Antibody Fv mutants against ribonuclease VapC

Target, the bacterial ribonuclease VapC: MILVDTSVWVEHLRHGLTRLDTLLQEGEVLIHPWVIGELACGQLRNRRDVLELLQGLPAAVVASDAEVLLLIERNQLMGRGIGYVDAHLLASARLSHCRLWSLDRRLAALAQEQGLADSAHPFQSGQPVDREADQE

Starting Fv, numbered sequentially along each chain: VH: QVQLQESGPGLVKPSQTLSLTCTVSGYSIDDDYNWNWIRQHPGKGLEWIGYIEDPVFIYYNPSLKSRVTISRDTSKNQFSLKLSSVTAADTAVYYCAREDYGVTYWGQGTLVTVSS VL: DVVMTQSPLSLPVTLGQPASISCRSSQSVKSLFLGNRLEWFQQRPGQSPRLLIYGASDRASGVPDRFSGSGSGTDFTLKISRVEAEDVGVYYCYQSMNAARTFGQGTKLEIK

Predicted structure:
Amino acid sequence: MILVDTSVWVEHLRHGLTRLDTLLQEGEVLIHPWVIGELACGQLRNRRDVLELLQGLPAAVVASDAEVLLLIERNQLMGRGIGYVDAHLLASARLSHCRLWSLDRRLAALAQEQGLADSAHPFQSGQPVDREADQE
Amino acid sequence: QVQLQESGPGLVKPSQTLSLTCTVSGYSIDDDYNWNWIRQHPGKGLEWIGYIEDPVFIYYNPSLKSRVTISRDTSKNQFSLKLSSVTAADTAVYYCAREDYGVTYWGQGTLVTVSS
Amino acid sequence: DVVMTQSPLSLPVTLGQPASISCRSSQSVKSLFLGNRLEWFQQRPGQSPRLLIYGASDRASGVPDRFSGSGSGTDFTLKISRVEAEDVGVYYCYQSMNAARTFGQGTKLEIK
Repeated sequence: MILVDTSVWVEHLRHGLTRLDTLLQEGEVLIHPWVIGELACGQLRNRRDVLELLQGLPAAVVASDAEVLLLIERNQLMGRGIGYVDAHLLASARLSHCRLWSLDRRLAALAQEQGLADSAHPFQSGQPVDREADQE
Repeated sequence: QVQLQESGPGLVKPSQTLSLTCTVSGYSIDDDYNWNWIRQHPGKGLEWIGYIEDPVFIYYNPSLKSRVTISRDTSKNQFSLKLSSVTAADTAVYYCAREDYGVTYWGQGTLVTVSS
Repeated sequence: DVVMTQSPLSLPVTLGQPASISCRSSQSVKSLFLGNRLEWFQQRPGQSPRLLIYGASDRASGVPDRFSGSGSGTDFTLKISRVEAEDVGVYYCYQSMNAARTFGQGTKLEIK
């Protein structure tokens, strides 16, 4: 199971991501209510259908505000360039015993530090091509 | 205006590596689109070879995976195809193409002949 | 692999008459969030392929409205309402739902 961040959804809804479609077909995607909320604040093509489909996905465990504040303090997340929604996603991935997939460089790095990064990118025959300096 | 141009040797000997480069103008290849190689055998249909899915993934046609490599050079705004251990069956017109909402931009194609 | 099967493979048409090409996939090419991941291409003699239709039914920029696409899931159709001389060529369907992208065999359209 993989908790998918807003940044990944935005890219997918814009022009498609093969990996996300594969994960959706396999039933491996978790949704977070805060991710739905962030997407709802944007411009969505086929808005009603998209929001309904998102709400139909399996949901991650939602951390309480107290649990998120404790996570921020214990893991020294302050000043790392992430927002409160990002901290909620890290907490929810821990509570849900799942990995977190984000295209946001800072959130992805924090997920990796906490052993939550999606290290298995099972795309068929594909190989990583990018250098870290090219991933702005 | 986005433009793609294939370049490379038109003649390759059997068992050698076919090497092609696509030069892109009017757009940066390190942005969000998919960069494809597609070929067409003489008098035959289209065969997808593989693509780069930004930001970091490459996908290959399973029938070619053991022999194919696709790479990019962002400093030259180019992406490349290498096909190893070629035979006469690899004789084809090779296209590079950009995919956004569909495969919208195609190069002119370059014929590569595999012959002694 | 998703097998894309076109019918007919050869399509002789009288100028000014309609034409219809069928494409069937061995499994659904419908994305849960993106709709049908199906495209139609035209390749005129001696030219590169040209995108006609994406998303099964949306015309690409600059494509005349005599071209239309329809269908969903596994069954798709490309229609030309009135065939013109410039429409001679080979037409391909193509799926991008699966990572291993695949084309149909092609349909050769000729004027009788």

Every structure and every verdict on binding here is a prediction, and nothing is measured.

1. Heavy D32->E/Y33->D/Y59->K is expected to hurt binding, so the starting design remains the parent. In CDR-H1, E32 keeps the salt bridge to target R14 but lacks D32's backbone hydrogen bond to target H15. Positions 33 and 59 only graze the target before and after. The antibody shifts, and heavy Y51 and E53 lose their hydrogen bonds to target T18, a plausible cost.

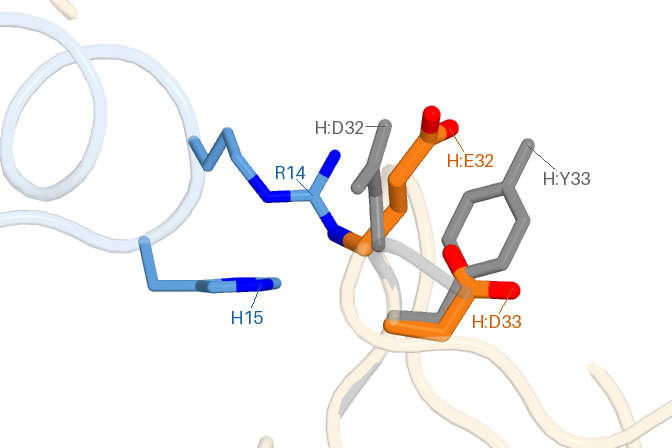
Heavy D32->E/Y33->D near target R14 and H15, with the old binder laid onto the new pose, old side chains gray, new ones orange and target residues blue. Here and below, any dashes link polar atoms that lie close in one sampled model; some don't hold up in repeat predictions, and the text doesn't count them.

2. Heavy F57->L/Y59->H with light R101->L is expected to hurt, and the parent stays. In CDR-H2, the ring of F57 lies against target H121, whereas leucine meets target L103. Light L101 rests on target H15 but cannot make arginine's hydrogen bond to target T18. Heavy Y51 also leaves T18 as the antibody moves, and its new bonds to target E11 and H15 apparently do not compensate.

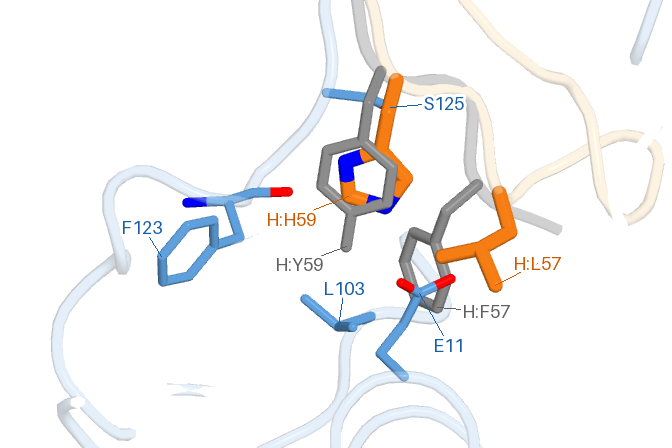
Heavy F57->L/Y59->H near target E11, L103, F123 and S125, with the old binder laid onto the new pose.

3. Heavy D100->S/Y101->L/V103->D is expected to help, and this CDR-H3 mutant becomes the parent. The small hydroxyl of S100 hydrogen-bonds to target H15, which aspartate only brushed. L101 settles against target H15 and G16, where tyrosine had no stable contact. Position 103 stays off the target, and light R37 gains a salt bridge to target D21. Any of these gains could contribute.

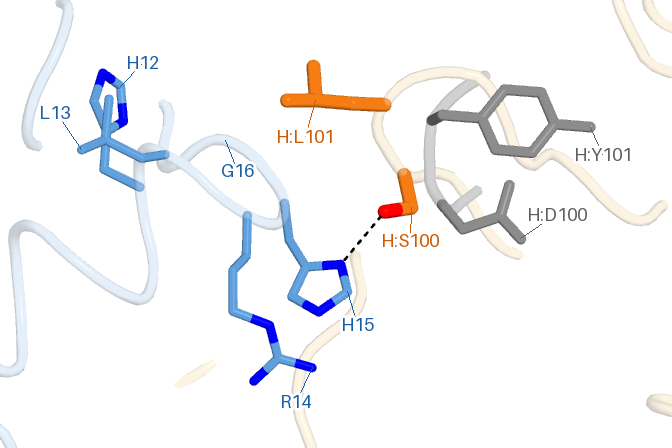
Heavy D100->S/Y101->L beside target H12 through G16.

4. Heavy Y60->L with light L34->T/R37->F/A99->S is expected to hurt badly and is dropped. Uncharged light F37 cannot keep the salt bridge to target D21 and lies along target R14 through G16. The shorter T34 holds target L13 but loses H12. Light S99 bonds to target E11, and heavy position 60 remains peripheral. The antibody docks differently altogether, so these new contacts belong to another arrangement.

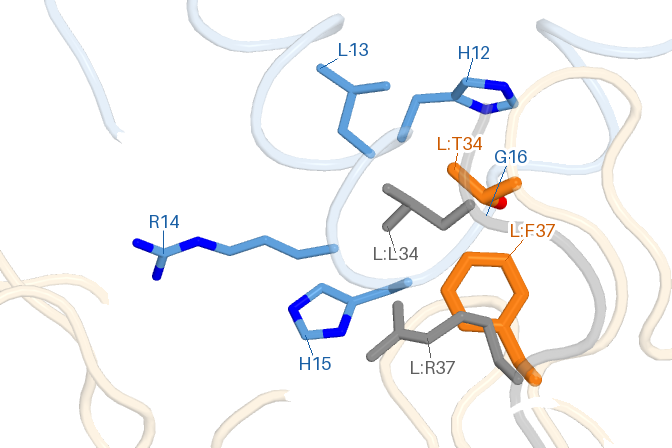
Light L34->T/R37->F beside target H12 through G16, with the old binder laid onto the new pose.

5. The mutant heavy I58->N/Y59->I/L101->Y is expected to hurt, leaving the parent in place. Restoring tyrosine at 101 trades target H15 and G16 for R45, suggesting that leucine fits this loop better. I59 loses tyrosine's contact with target Q124, while position 58 is marginal either way. The binder also slips, breaking the salt bridge between light R37 and target D21.

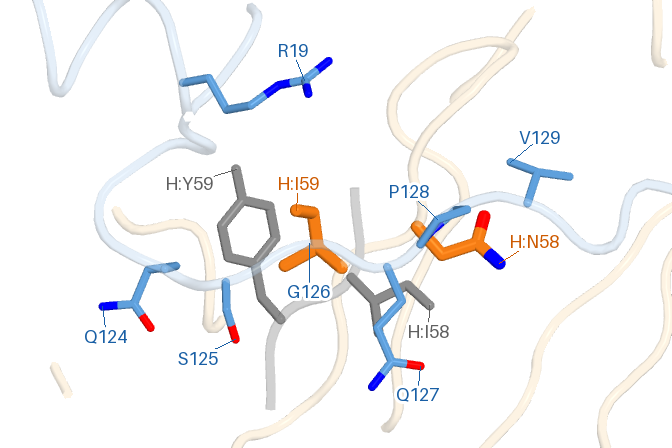
Heavy I58->N/Y59->I near target R19 and Q124 through V129.

6. Heavy D32->G/V56->G is expected to help, and both changes carry forward. D32 sits against target E11, so glycine probably relieves repulsion between the carboxylates. Position 56 has only glancing contact as either residue. Heavy Y59 gains contact with target T18, though heavy S100 loses its bond to target H15. Neither glycine is tested alone.

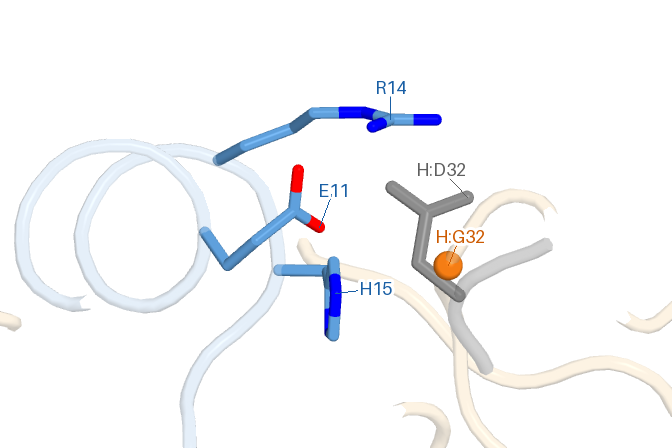
Heavy D32->G near target E11, R14 and H15.

7. Heavy E53->R/F57->R with light F33->L is expected to hurt severely and is discarded. No reliable complex emerges, so only the parent's contacts offer clues. Heavy E53 hydrogen-bonds to target T18 and heavy F57 lies against target R19, so arginines here may face like charge. Light F33 fills a hydrophobic patch of target W9, L24, L53, L54 and L57, which leucine might cover less fully.

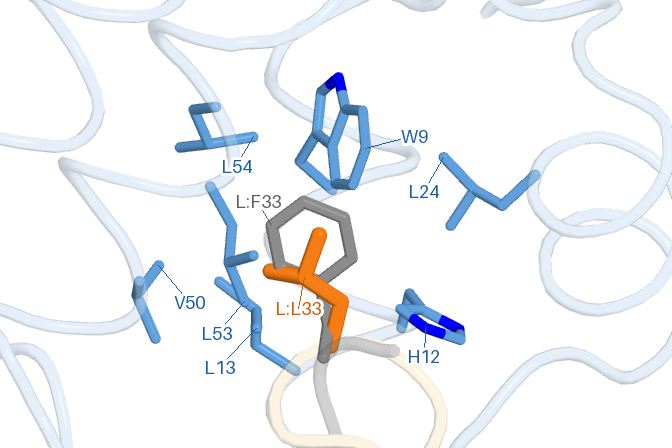
Light F33->L with target W9, H12, L13, L24, V50, L53 and L54.

8. Heavy Y33->G/E53->Q/D54->V/P55->D is expected to help, making it the new parent. Q53 keeps the bonds to target T18 and adds one to the target G16 backbone, which suits an amide that can donate as well as accept. V54 rests on target E11 without bringing a like charge, and D55 lies against target L17 and W101 where proline met L103. G33 gives up tyrosine's hold on target H15, but heavy S100 regains its bond there in a slightly altered pose. The credit cannot be divided among the changes.

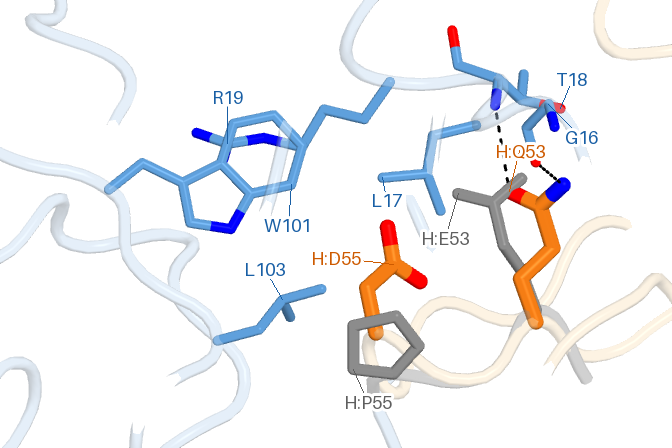
Heavy E53->Q/P55->D among target G16 through R19, W101 and L103.

9. Heavy G56->Y with light F33->Y is expected to hurt, so neither is kept. Y56 preserves the backbone pairing with target R131 and adds contact with target P128 through D130. Light Y33 bonds to the backbone of target L53 but loses L13 and L57. A hydroxyl may be a poor match for this greasy patch, even with a bonding partner.

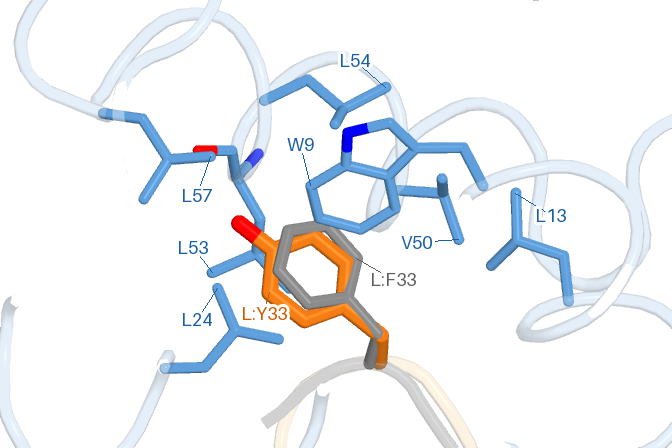
Light F33->Y with target W9, L13, L24, L53, L54 and L57.

10. Heavy D31->E/D55->R is expected to hurt substantially, and the parent stands. Position 31 only skims the target in either form. R55 bonds to the target L103 backbone but abandons L17 and W101, while heavy Q53 loses its bonds to target T18. The long, positive side chain probably unsettles its CDR-H2 neighbors.

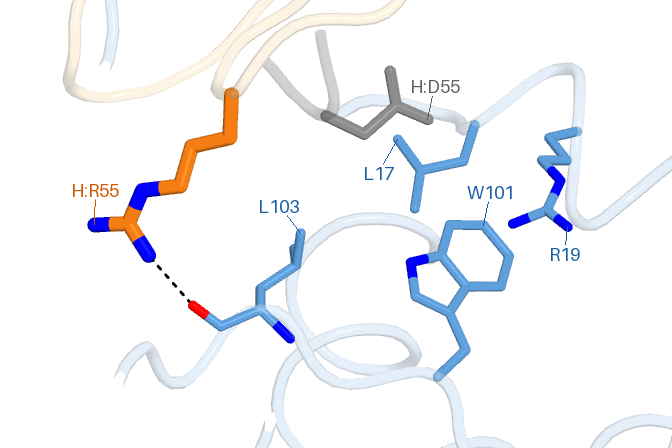
Heavy D55->R near target L17, R19, W101 and L103.

11. For heavy F57->L with light L34->F, the changes are expected to hurt greatly and are set aside. Heavy L57 retains target R19 and A133 but no longer reaches A120 or P122. Light F34 adds target G16 to its H12 and L13 contacts, yet light F33 loses target L57 and light M97 loses target D21 and Q25. Both a smaller residue at 57 and crowding at 34 could be responsible.

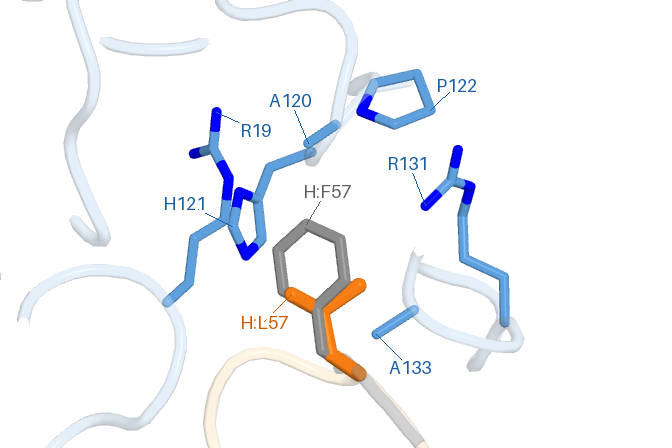
Heavy F57->L near target R19, A120, P122 and A133.

12. Heavy L101->S with light F33->Y/L34->S is expected to hurt sharply, with no change of parent. The serines are small and polar: heavy S101 hardly reaches target R14 and H15, and light S34 lets go of target H12 and L13. Light Y33 loses target L13, L54 and L57, and light S31 and M97 detach from target D21. Much of the hydrophobic grip is gone.

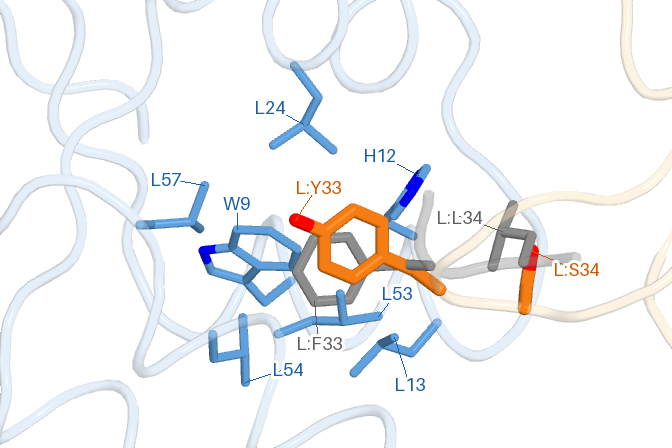
Light F33->Y/L34->S near target W9, H12, L13, L24, L53, L54 and L57.

13. Heavy F57->Y with light M97->V/A99->E/A100->P is expected to hurt and is not retained. Heavy Y57 meets target H121 in place of R19, A120, P122 and A133. In CDR-L3, the shorter V97 loses methionine's close fit against target D21 and Q25, E99 reaches target T18, and P100 stays clear. The accompanying movement costs heavy Y51 its bond to target T18 and heavy Q53 its bond to target G16.

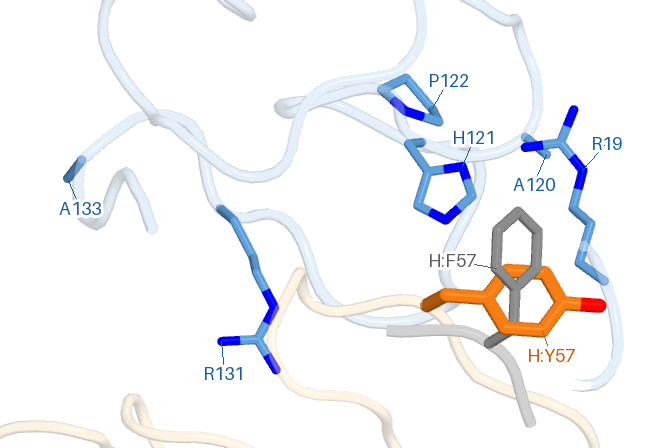
Heavy F57->Y near target R19, A120, H121, P122 and A133.

14. Heavy S100->N with light F33->W/Y54->F/A100->T is expected to hurt, so the parent is unchanged. Heavy N100 lacks serine's bond to target H15. The bulkier light W33 covers most of the hydrophobic patch but misses target L13, and light positions 54 and 100 contribute little either way. As the binder resettles, heavy D30 gains a salt bridge to target R105, but heavy Q53 loses a bond to target T18.

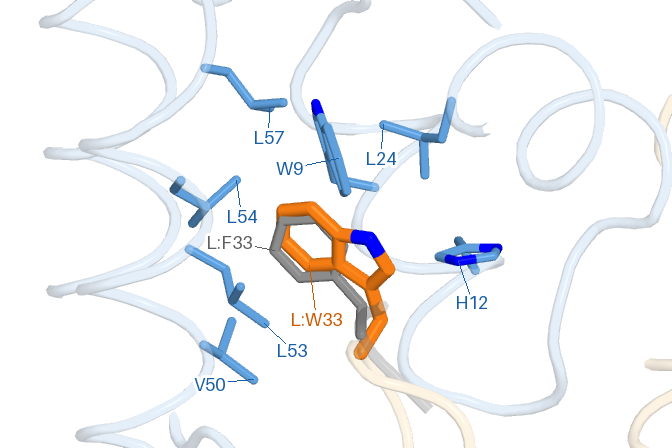
Light F33->W with target W9, H12, L24, L53, L54 and L57.

15. Heavy I58->E/L101->F with light F33->Y is expected to hurt a great deal and is rejected. E58 loses isoleucine's backbone pairing with target R131 and A133, perhaps repelled by the nearby target D130 and E132. Heavy F101, like tyrosine earlier, turns to target R45 and leaves H15. Light Y33 again misses target L13 and L57.

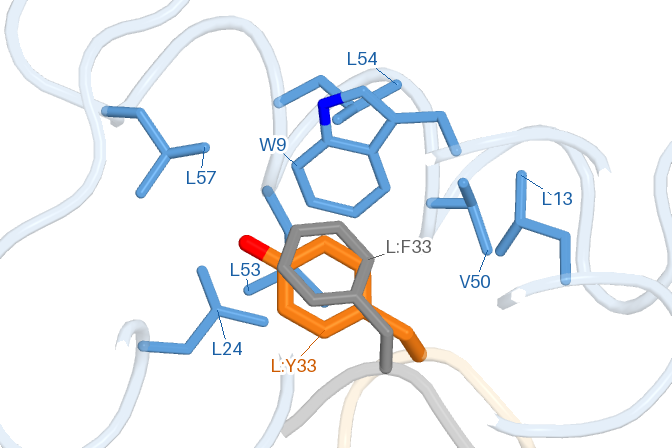
Light F33->Y with target W9, L13, L24, L53, L54 and L57.

Mutant 8 is the best design, with a confidently modelled interface and far better predicted binding than the start. It carries heavy D32->G/Y33->G/E53->Q/D54->V/P55->D/V56->G/D100->S/Y101->L/V103->D and the original light chain.

Final sequence: VH: QVQLQESGPGLVKPSQTLSLTCTVSGYSIDDGGNWNWIRQHPGKGLEWIGYIQVDGFIYYNPSLKSRVTISRDTSKNQFSLKLSSVTAADTAVYYCARESLGDTYWGQGTLVTVSS VL: DVVMTQSPLSLPVTLGQPASISCRSSQSVKSLFLGNRLEWFQQRPGQSPRLLIYGASDRASGVPDRFSGSGSGTDFTLKISRVEAEDVGVYYCYQSMNAARTFGQGTKLEIK

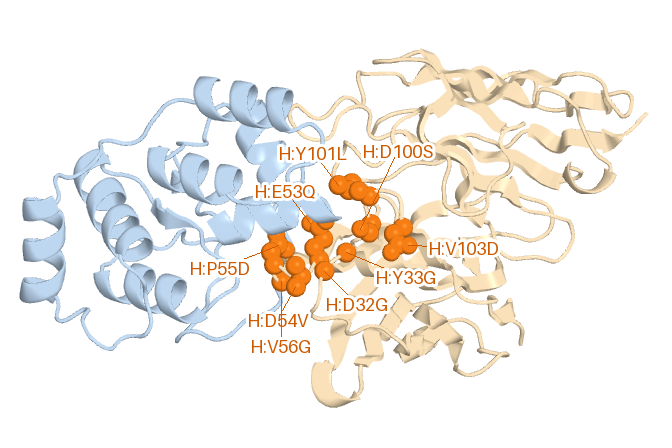
The whole final complex, with the target pale blue, the binder pale orange and side chains that differ from the start as orange spheres.

Since the changes come in groups, preferences at single positions are inferences. On the light chain, the predictions favor phenylalanine at 33 for the hydrophobic patch of target W9, L13, L24, L53, L54 and L57, flanked by leucines at 32 and 34. Target D21 is best met by a hydrogen-bonding S31, a positive R37 and a long M97.

Around target H15 through T18, the predictions favor a small hydroxyl at heavy 100, leucine at heavy 101, and hydrogen bonds from heavy Y51, heavy Q53 and light R101. Heavy D55 lies against target L17 and W101, and heavy F57 against target R19, A120 and P122. The backbones of heavy G56 and I58 pair with the target's tail, where the heavy framework residues K65 and R72 meet target E132 and D130.

The predictions argue against acids at heavy 32 and 54 near target E11, arginines at heavy 53, 55 or 57, and aromatics at heavy 101. Every mutant that replaces light F33 or heavy F57 is expected to hurt, and new contacts elsewhere do not appear to repay a weakened hold on target T18 or D21.